The starting design is an antibody Fv directed at the bacterial HTH-type transcriptional regulator SinR, and the model cannot settle on how it sits against that target. All structures and binding effects described here come from structure prediction, not from experiments at the bench.

Target sequence: MSIMLPEIDFERIGQRVKQARIDKGYTQAELGEVIGCSNNHMSHIETGQTKVSLSLLLKLAYALDMDLNFFLMDTPYVEKDRMIDSEIANKLSQCSPSTLLSVNKIIDVLLEQQEREKDSISY

Starting design: VH: EVQLVESGGGLVQPGRSLRLSCTASGFYFSTFSMSWVRQAPGKGLEWVAEIQSKRNNYHTEYAESVKGRFTISRDDSKSIVYLQMNSLRTEDTALYYCTREYELVDADSPPGPKYLAVWGKGTTVTVSS VL: DIQMTQSPSSVSASVGDRVTITCRASQSISNYLNWYQQKPGKAPKLLIYAADRLRSGVPSRFSGSGSGTDFTLTISSLQPEDFASYFCQQSYSYPWTFGGGTKVEME

The two are predicted to dock like this:
Amino acid sequence: MSIMLPEIDFERIGQRVKQARIDKGYTQAELGEVIGCSNNHMSHIETGQTKVSLSLLLKLAYALDMDLNFFLMDTPYVEKDRMIDSEIANKLSQCSPSTLLSVNKIIDVLLEQQEREKDSISY
Amino acid sequence: EVQLVESGGGLVQPGRSLRLSCTASGFYFSTFSMSWVRQAPGKGLEWVAEIQSKRNNYHTEYAESVKGRFTISRDDSKSIVYLQMNSLRTEDTALYYCTREYELVDADSPPGPKYLAVWGKGTTVTVSS
Amino acid sequence: DIQMTQSPSSVSASVGDRVTITCRASQSISNYLNWYQQKPGKAPKLLIYAADRLRSGVPSRFSGSGSGTDFTLTISSLQPEDFASYFCQQSYSYPWTFGGGTKVEME
């Protein structure tokens, strides 16, 4: 009998670190400056060659102004539905009742479009 | 690429007002604290004002020499930081630089040292009769 | 306000010389001390942050040391591109303050 435990995909964590760094406008060297690690260490984190520590992820979250869950979103330990719901829920909480009706109709249109794109090769 | 471009400098008489702008590009502006630093002709550097990021509720700080006369503000939707300069004096004559602040993050020592790693080219303000 | 006293105000030196610039704070600033280089007509450039940390891309001939009130910038072997003005700056408490600057010029 084998035990199937979810593996942590440090490559996916690294990809999210990289995306947040680029969005913030840091080079690898600049982000390494800010969190106190070498450029080589930053490169290894972003490619998943290094198992990033919790301490370093917390520094990265602070420096990049990100929720820690952002970096872990593609791992089996974070529910993607919960993350998406949180951002969408915040936007929906700002809507008036009449705006929510409009949003609901827009979602219906987008779901219908999504189904058409599954069934066809367009462009 | 990260860029800071200052504008709005010029020649003004003492007692008048001027508004400087710093347009930022190439980075996620709302997450950075920003500062103005000035340099009088042939003189050293003087930090003027800071506005902190949205995370820190846009807190502001001023050098004593400008407090009450200058107001720093920002518009995150346009990626612009402003310096409103009222009651200008001849000693305000300087090249005004916009800077993006960095903070050394240290989980054991709140908050870490800040430093000014990205600078614009500056805009010249001349206050004379 | 924390005063930053920088010395010397100028130094004449030759290529290959060791140059030492000091900066003294009027009260302890821990390691909240940065060093900037400025060439004529250019914006300042960060060399050293947190007293002794070298910014990426800055040559290793530059080094910083000190903590508390006394800080030193050292250029171990001066190069032609190092003739410039140098400023220390504290970020320990508001208002942030710069030293008066040190002009390093060719002898």

Binder residues are marked HC for heavy chain or LC for light chain, and numbering runs sequentially along each chain.

## Trial 1: HC L104F and V105K

Together, HC L104F and V105K come out behind the starting design in the prediction. They put an aromatic ring and a positive charge in place of two aliphatic side chains in CDR-H3. Neither design docks reliably, so contacts cannot explain the loss, and the start remains the parent.

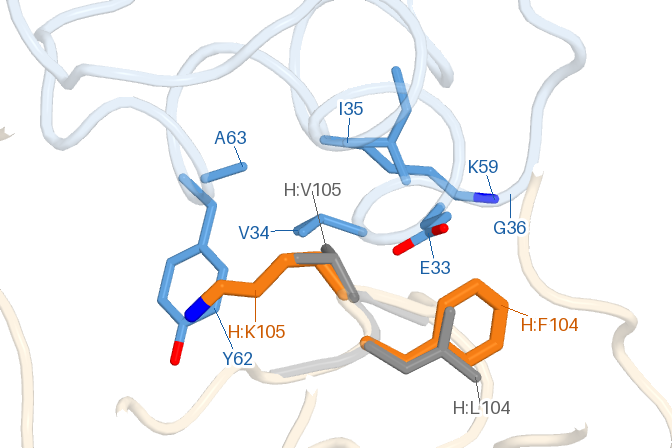
HC L104F and V105K are shown near target V34, K59 and Y62, with old side chains in gray, new ones in orange and target residues in blue. Only one of the repeated predictions is pictured each time, with dashes for its possible hydrogen bonds; the text counts only contacts that most of the models share.

## Trial 2: LC Y49K

LC Y49K is predicted to be neutral. Exchanging this framework ring for a flexible, charged side chain leaves the placement unresolved, and the mutation is not kept.

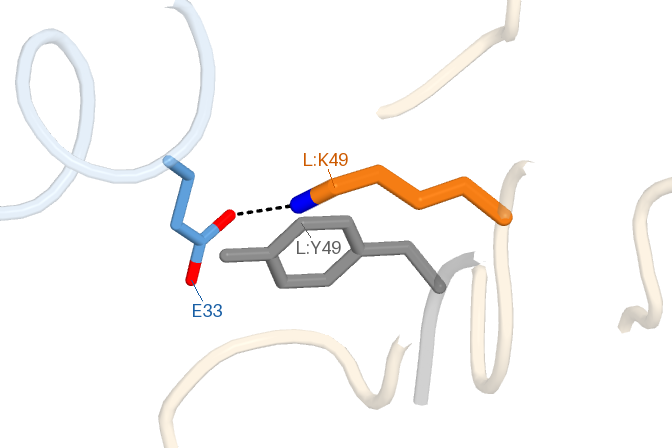
LC Y49K is shown with target E33.

## Trial 3: HC V105G

With HC V105G, predicted affinity falls. Glycine removes a branched side chain and may loosen CDR-H3, though there is no dependable pose to check that against. Valine stays.

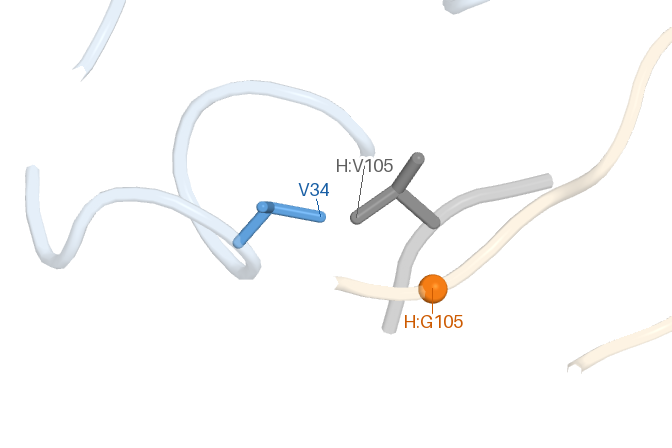
HC V105G is shown with target V34, the old binder laid onto the new pose.

## Trial 4: LC R55H

LC R55H comes out about level with the parent in the prediction. Histidine shortens this CDR-L2 side chain and largely removes its charge, but docking remains uncertain and the parent is unchanged.

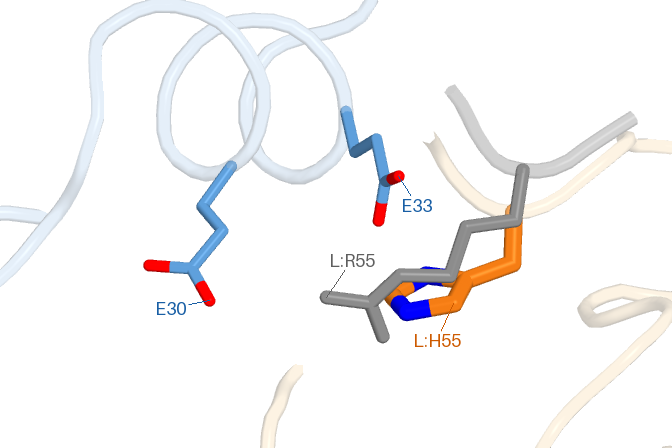
LC R55H appears with target E30 and E33.

## Trial 5: LC R55N

LC R55N is predicted to be deleterious and is dropped. Since histidine is tolerated here, lost charge alone seems an unlikely cause, and there are no trustworthy contacts to suggest another.

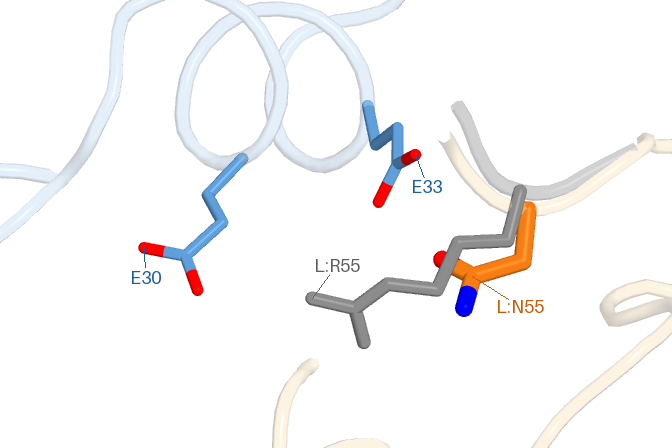
LC R55N appears with target E30 and E33.

## Trial 6: HC R55K and L104A

The variant with HC R55K and L104A is less likely to bind, by the model. The first mutation keeps a positive charge in CDR-H2, while the second trims hydrophobic surface from CDR-H3. The complex is still undefined and either could be responsible, so both are set aside.

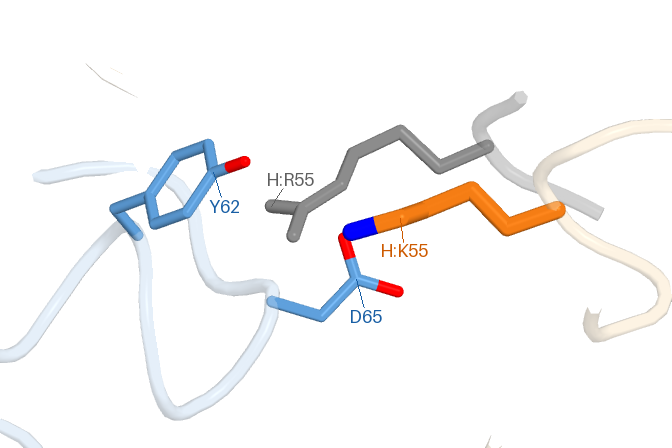
HC R55K is drawn with target Y62 and D65.

## Trial 7: HC L104F and LC Y49K

Combining HC L104F with LC Y49K makes predicted affinity fall. The lysine is neutral alone, which points to the phenylalanine or to the pairing, but no reliable pose shows why. The start is still the parent.

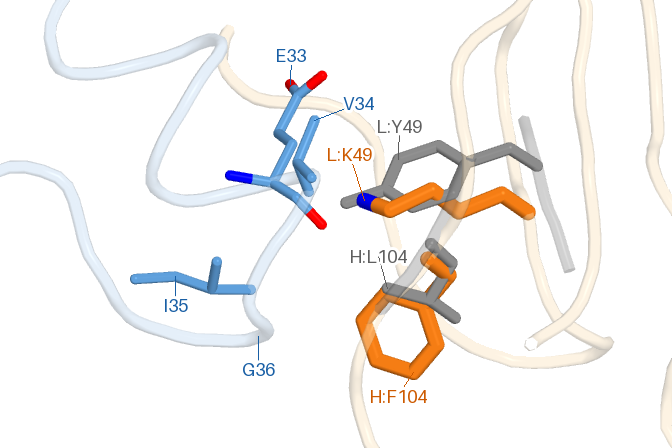
HC L104F and LC Y49K are shown with target E33 through G36.

## Trial 8: HC Y28K and L104F

HC Y28K with L104F comes out ahead in the prediction, and the Fv now has a defined seat. In CDR-H1, HC K28 lies against target D23 and K24 at a helix end, while HC F104 only grazes target E33 through G36. Lysine may suit the nearby aspartate, although the modelled contact is packing rather than a salt bridge. Neither mutation is tested alone, so the gain belongs to the pair, and both enter the new parent.

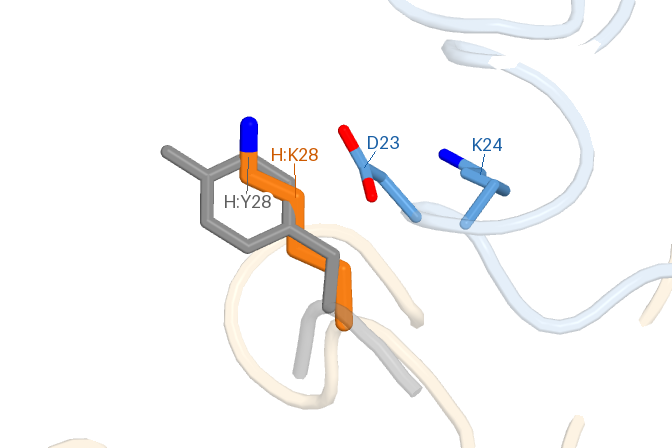
HC Y28K is shown with target D23 and K24.

## Trial 9: HC R100Y and Y115D

Predicted affinity falls sharply with HC R100Y and Y115D. In the parent's CDR-H3, HC R100 brushes target E30, and HC Y115 rests against target E33 and hydrogen bonds to it. The variant loses its defined placement and is discarded. Removing a positive charge and adding a negative one beside two glutamates plausibly causes repulsion, though the two effects cannot be separated.

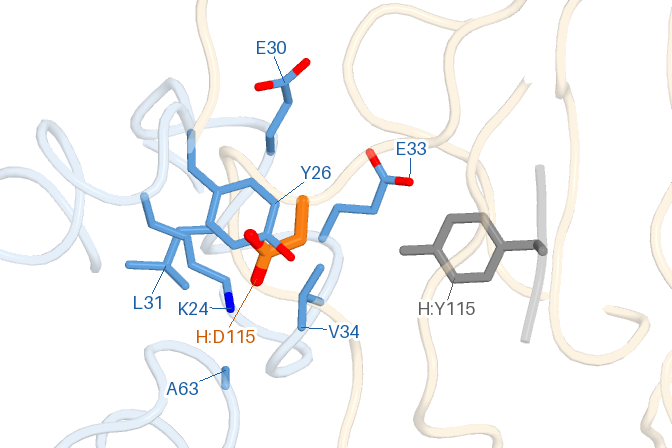
HC Y115D is laid onto the parent's pose, with target residues including E30, E33 and V34.

## Trial 10: HC F32L and R55Y

HC F32L and R55Y together are predicted to be strongly deleterious. In the parent, HC F32 of CDR-H1 packs against target Y26, and HC R55 forms a salt bridge with target D65. The variant no longer docks convincingly, perhaps because it gives up an aromatic contact and a charge pair at once. The parent stands.

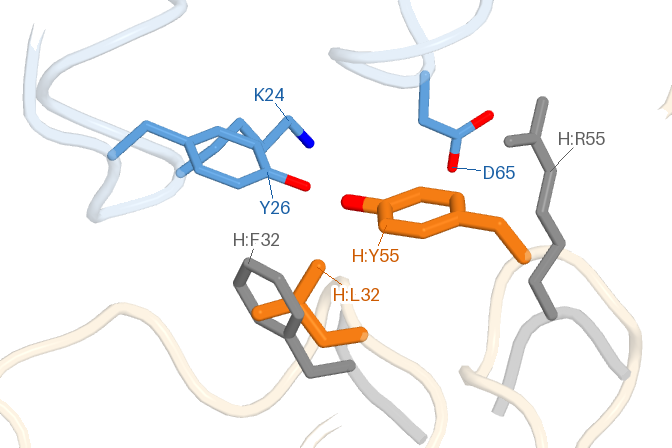
HC F32L and R55Y are drawn with target K24, Y26 and D65.

## Trial 11: HC F32W and Y102K

HC F32W with Y102K comes out far behind in the prediction. Both original rings contact target Y26, and HC Y102 in CDR-H3 also lies across target E30 and V34, hydrogen bonding to the glutamate. No dependable pose survives. Tryptophan may crowd the site, or lysine may fail to replace the flat tyrosine surface; neither is kept.

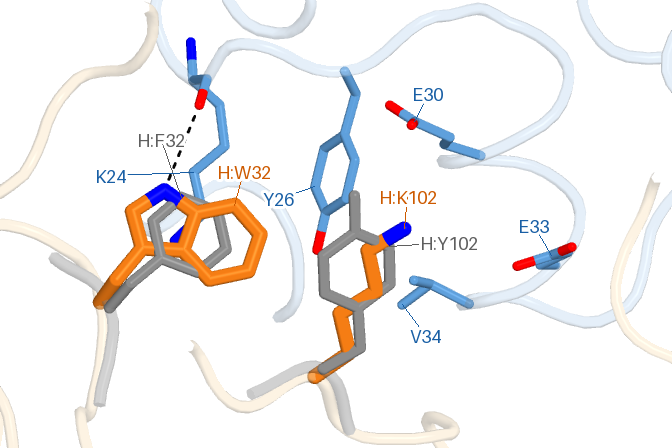
HC F32W and Y102K appear with target residues including Y26, E30 and V34.

## Trial 12: HC Y115H

HC Y115H makes the design less likely to bind, by the model. Tyrosine provides packing and a hydrogen bond at target E33, whereas with histidine the whole placement becomes uncertain. The smaller ring may not cover enough of this helix, and tyrosine stays.

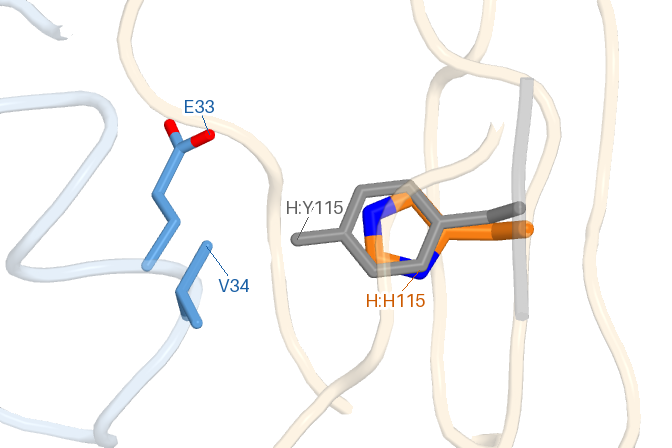
HC Y115H is shown with target E33 and V34.

## Trial 13: HC A107F

Predicted affinity rises with HC A107F. Alanine at this CDR-H3 position scarcely reaches target K59, while phenylalanine lies against L58, K59 and Y62 on the same target helix. The ring probably covers nonpolar surface that a methyl group leaves open. HC R55 also gains packing and a backbone hydrogen bond at target Y62, and HC T31 meets target D65, although HC V105 loses target A63. This becomes the parent.

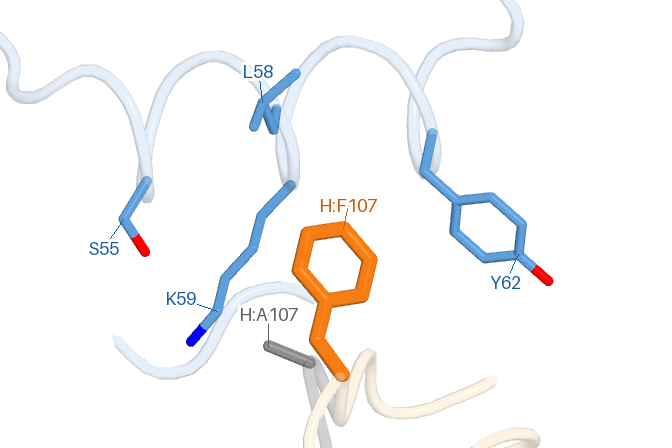
HC A107F is drawn with target S55, L58, K59 and Y62.

## Trial 14: HC Y102L

HC Y102L comes out behind in the prediction. Leucine keeps the packing with target Y26 and E30 and adds target V34, but cannot hydrogen bond to the glutamate. HC K28 and T31 also lose their hydrogen bonds to target K24, while HC V105 regains target A63. The extra packing apparently does not repay the lost polar contacts, so tyrosine is retained.

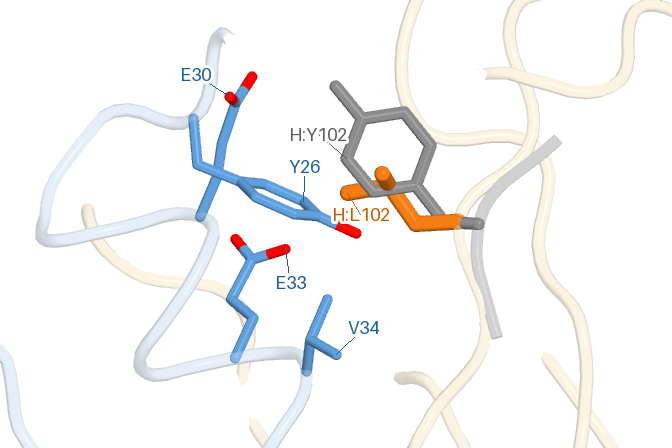
HC Y102L appears with target Y26, E30, E33 and V34.

## Trial 15: HC R55F

With HC R55F, the design is far less likely to bind, by the model. Arginine packs against target Y62 and D65, hydrogen bonding to the backbone of the first and forming a salt bridge with the second. Phenylalanine makes no lasting contact, and HC T31 loses its backbone hydrogen bond to target K24 and its packing with target D65. This site seems to need a charged hydrogen-bond donor, and arginine stays.

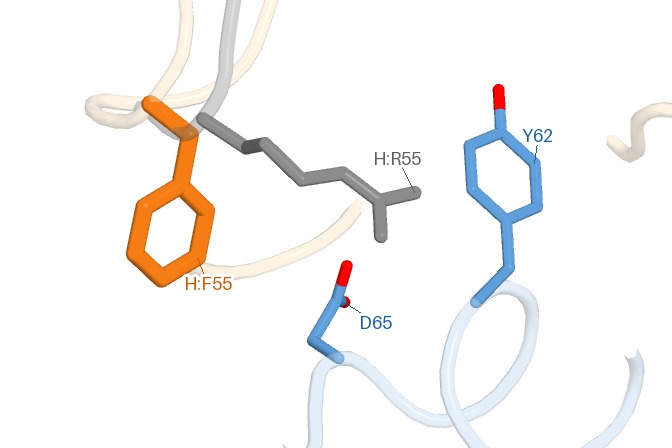
HC R55F is shown with target Y62 and D65.

## Trial 16: HC Y115W

HC Y115W is predicted to be beneficial and is carried forward. Tryptophan trades the hydrogen bond to target E33 for packing across target E33 and V34. The rest of CDR-H3 adjusts: HC F104 gains target V34, HC V105 shifts its packing from target V34 to A63, and HC E103 loses its hydrogen bond and packing with target Y62. Taken with the histidine result, this suggests that ring area matters more here than the hydroxyl.

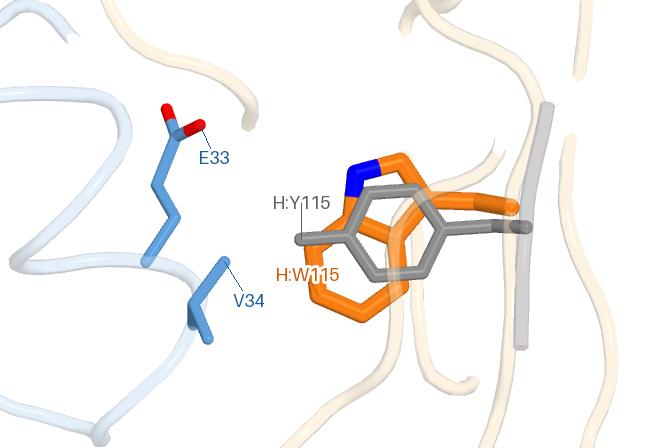
HC Y115W is drawn with target E33 and V34.

## The final design

The best design is that of trial 16, which carries HC Y28K, L104F, A107F and Y115W. It comes out far ahead of the start in the prediction, with a confidently modelled interface.

Final sequence: VH: EVQLVESGGGLVQPGRSLRLSCTASGFKFSTFSMSWVRQAPGKGLEWVAEIQSKRNNYHTEYAESVKGRFTISRDDSKSIVYLQMNSLRTEDTALYYCTREYEFVDFDSPPGPKWLAVWGKGTTVTVSS VL: DIQMTQSPSSVSASVGDRVTITCRASQSISNYLNWYQQKPGKAPKLLIYAADRLRSGVPSRFSGSGSGTDFTLTISSLQPEDFASYFCQQSYSYPWTFGGGTKVEME

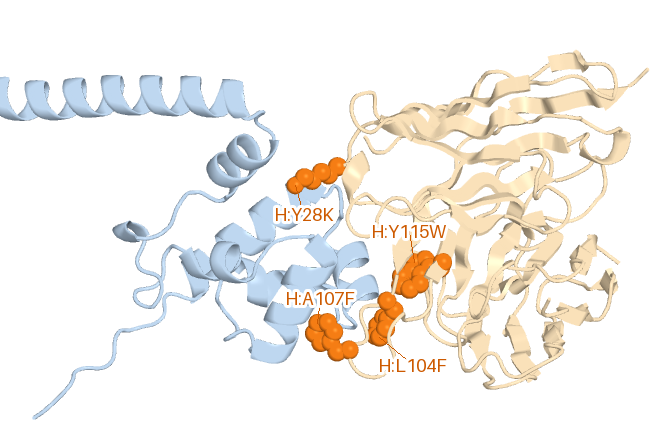
The whole final complex is shown with the target in pale blue, the binder in pale orange and the side chains that differ from the start as orange spheres.

## What the target wants

The predictions favor a heavy-chain interface that meets the target's acids with positive charge and its helices with large rings. Arginine at HC 55, paired with target D65, has the strongest support from a single mutation. HC R100 forms a second salt bridge at target E30, where HC 102 is best served by tyrosine, offering both a ring and a hydrogen bond.

On the helices, the model prefers phenylalanine at HC 107 against target L58, K59 and Y62, and tryptophan at HC 115 against target E33 and V34. Between them, HC F104 and V105 supply nonpolar packing, with the valine's backbone hydrogen bonding to that of target V34. HC K28, T31 and F32 hold the target's K24 and Y26 edge through hydrogen bonds and packing, though their separate contributions are untested. The light chain adds only LC Y49 and S56, both at target E33.

The predictions argue against replacing HC R55 with an aromatic, HC Y102 with leucine, HC V105 with glycine or the large HC 115 ring with histidine. On the less direct evidence of paired mutations, they also discourage resizing HC F32 or making the surface opposite the target's glutamates more negative.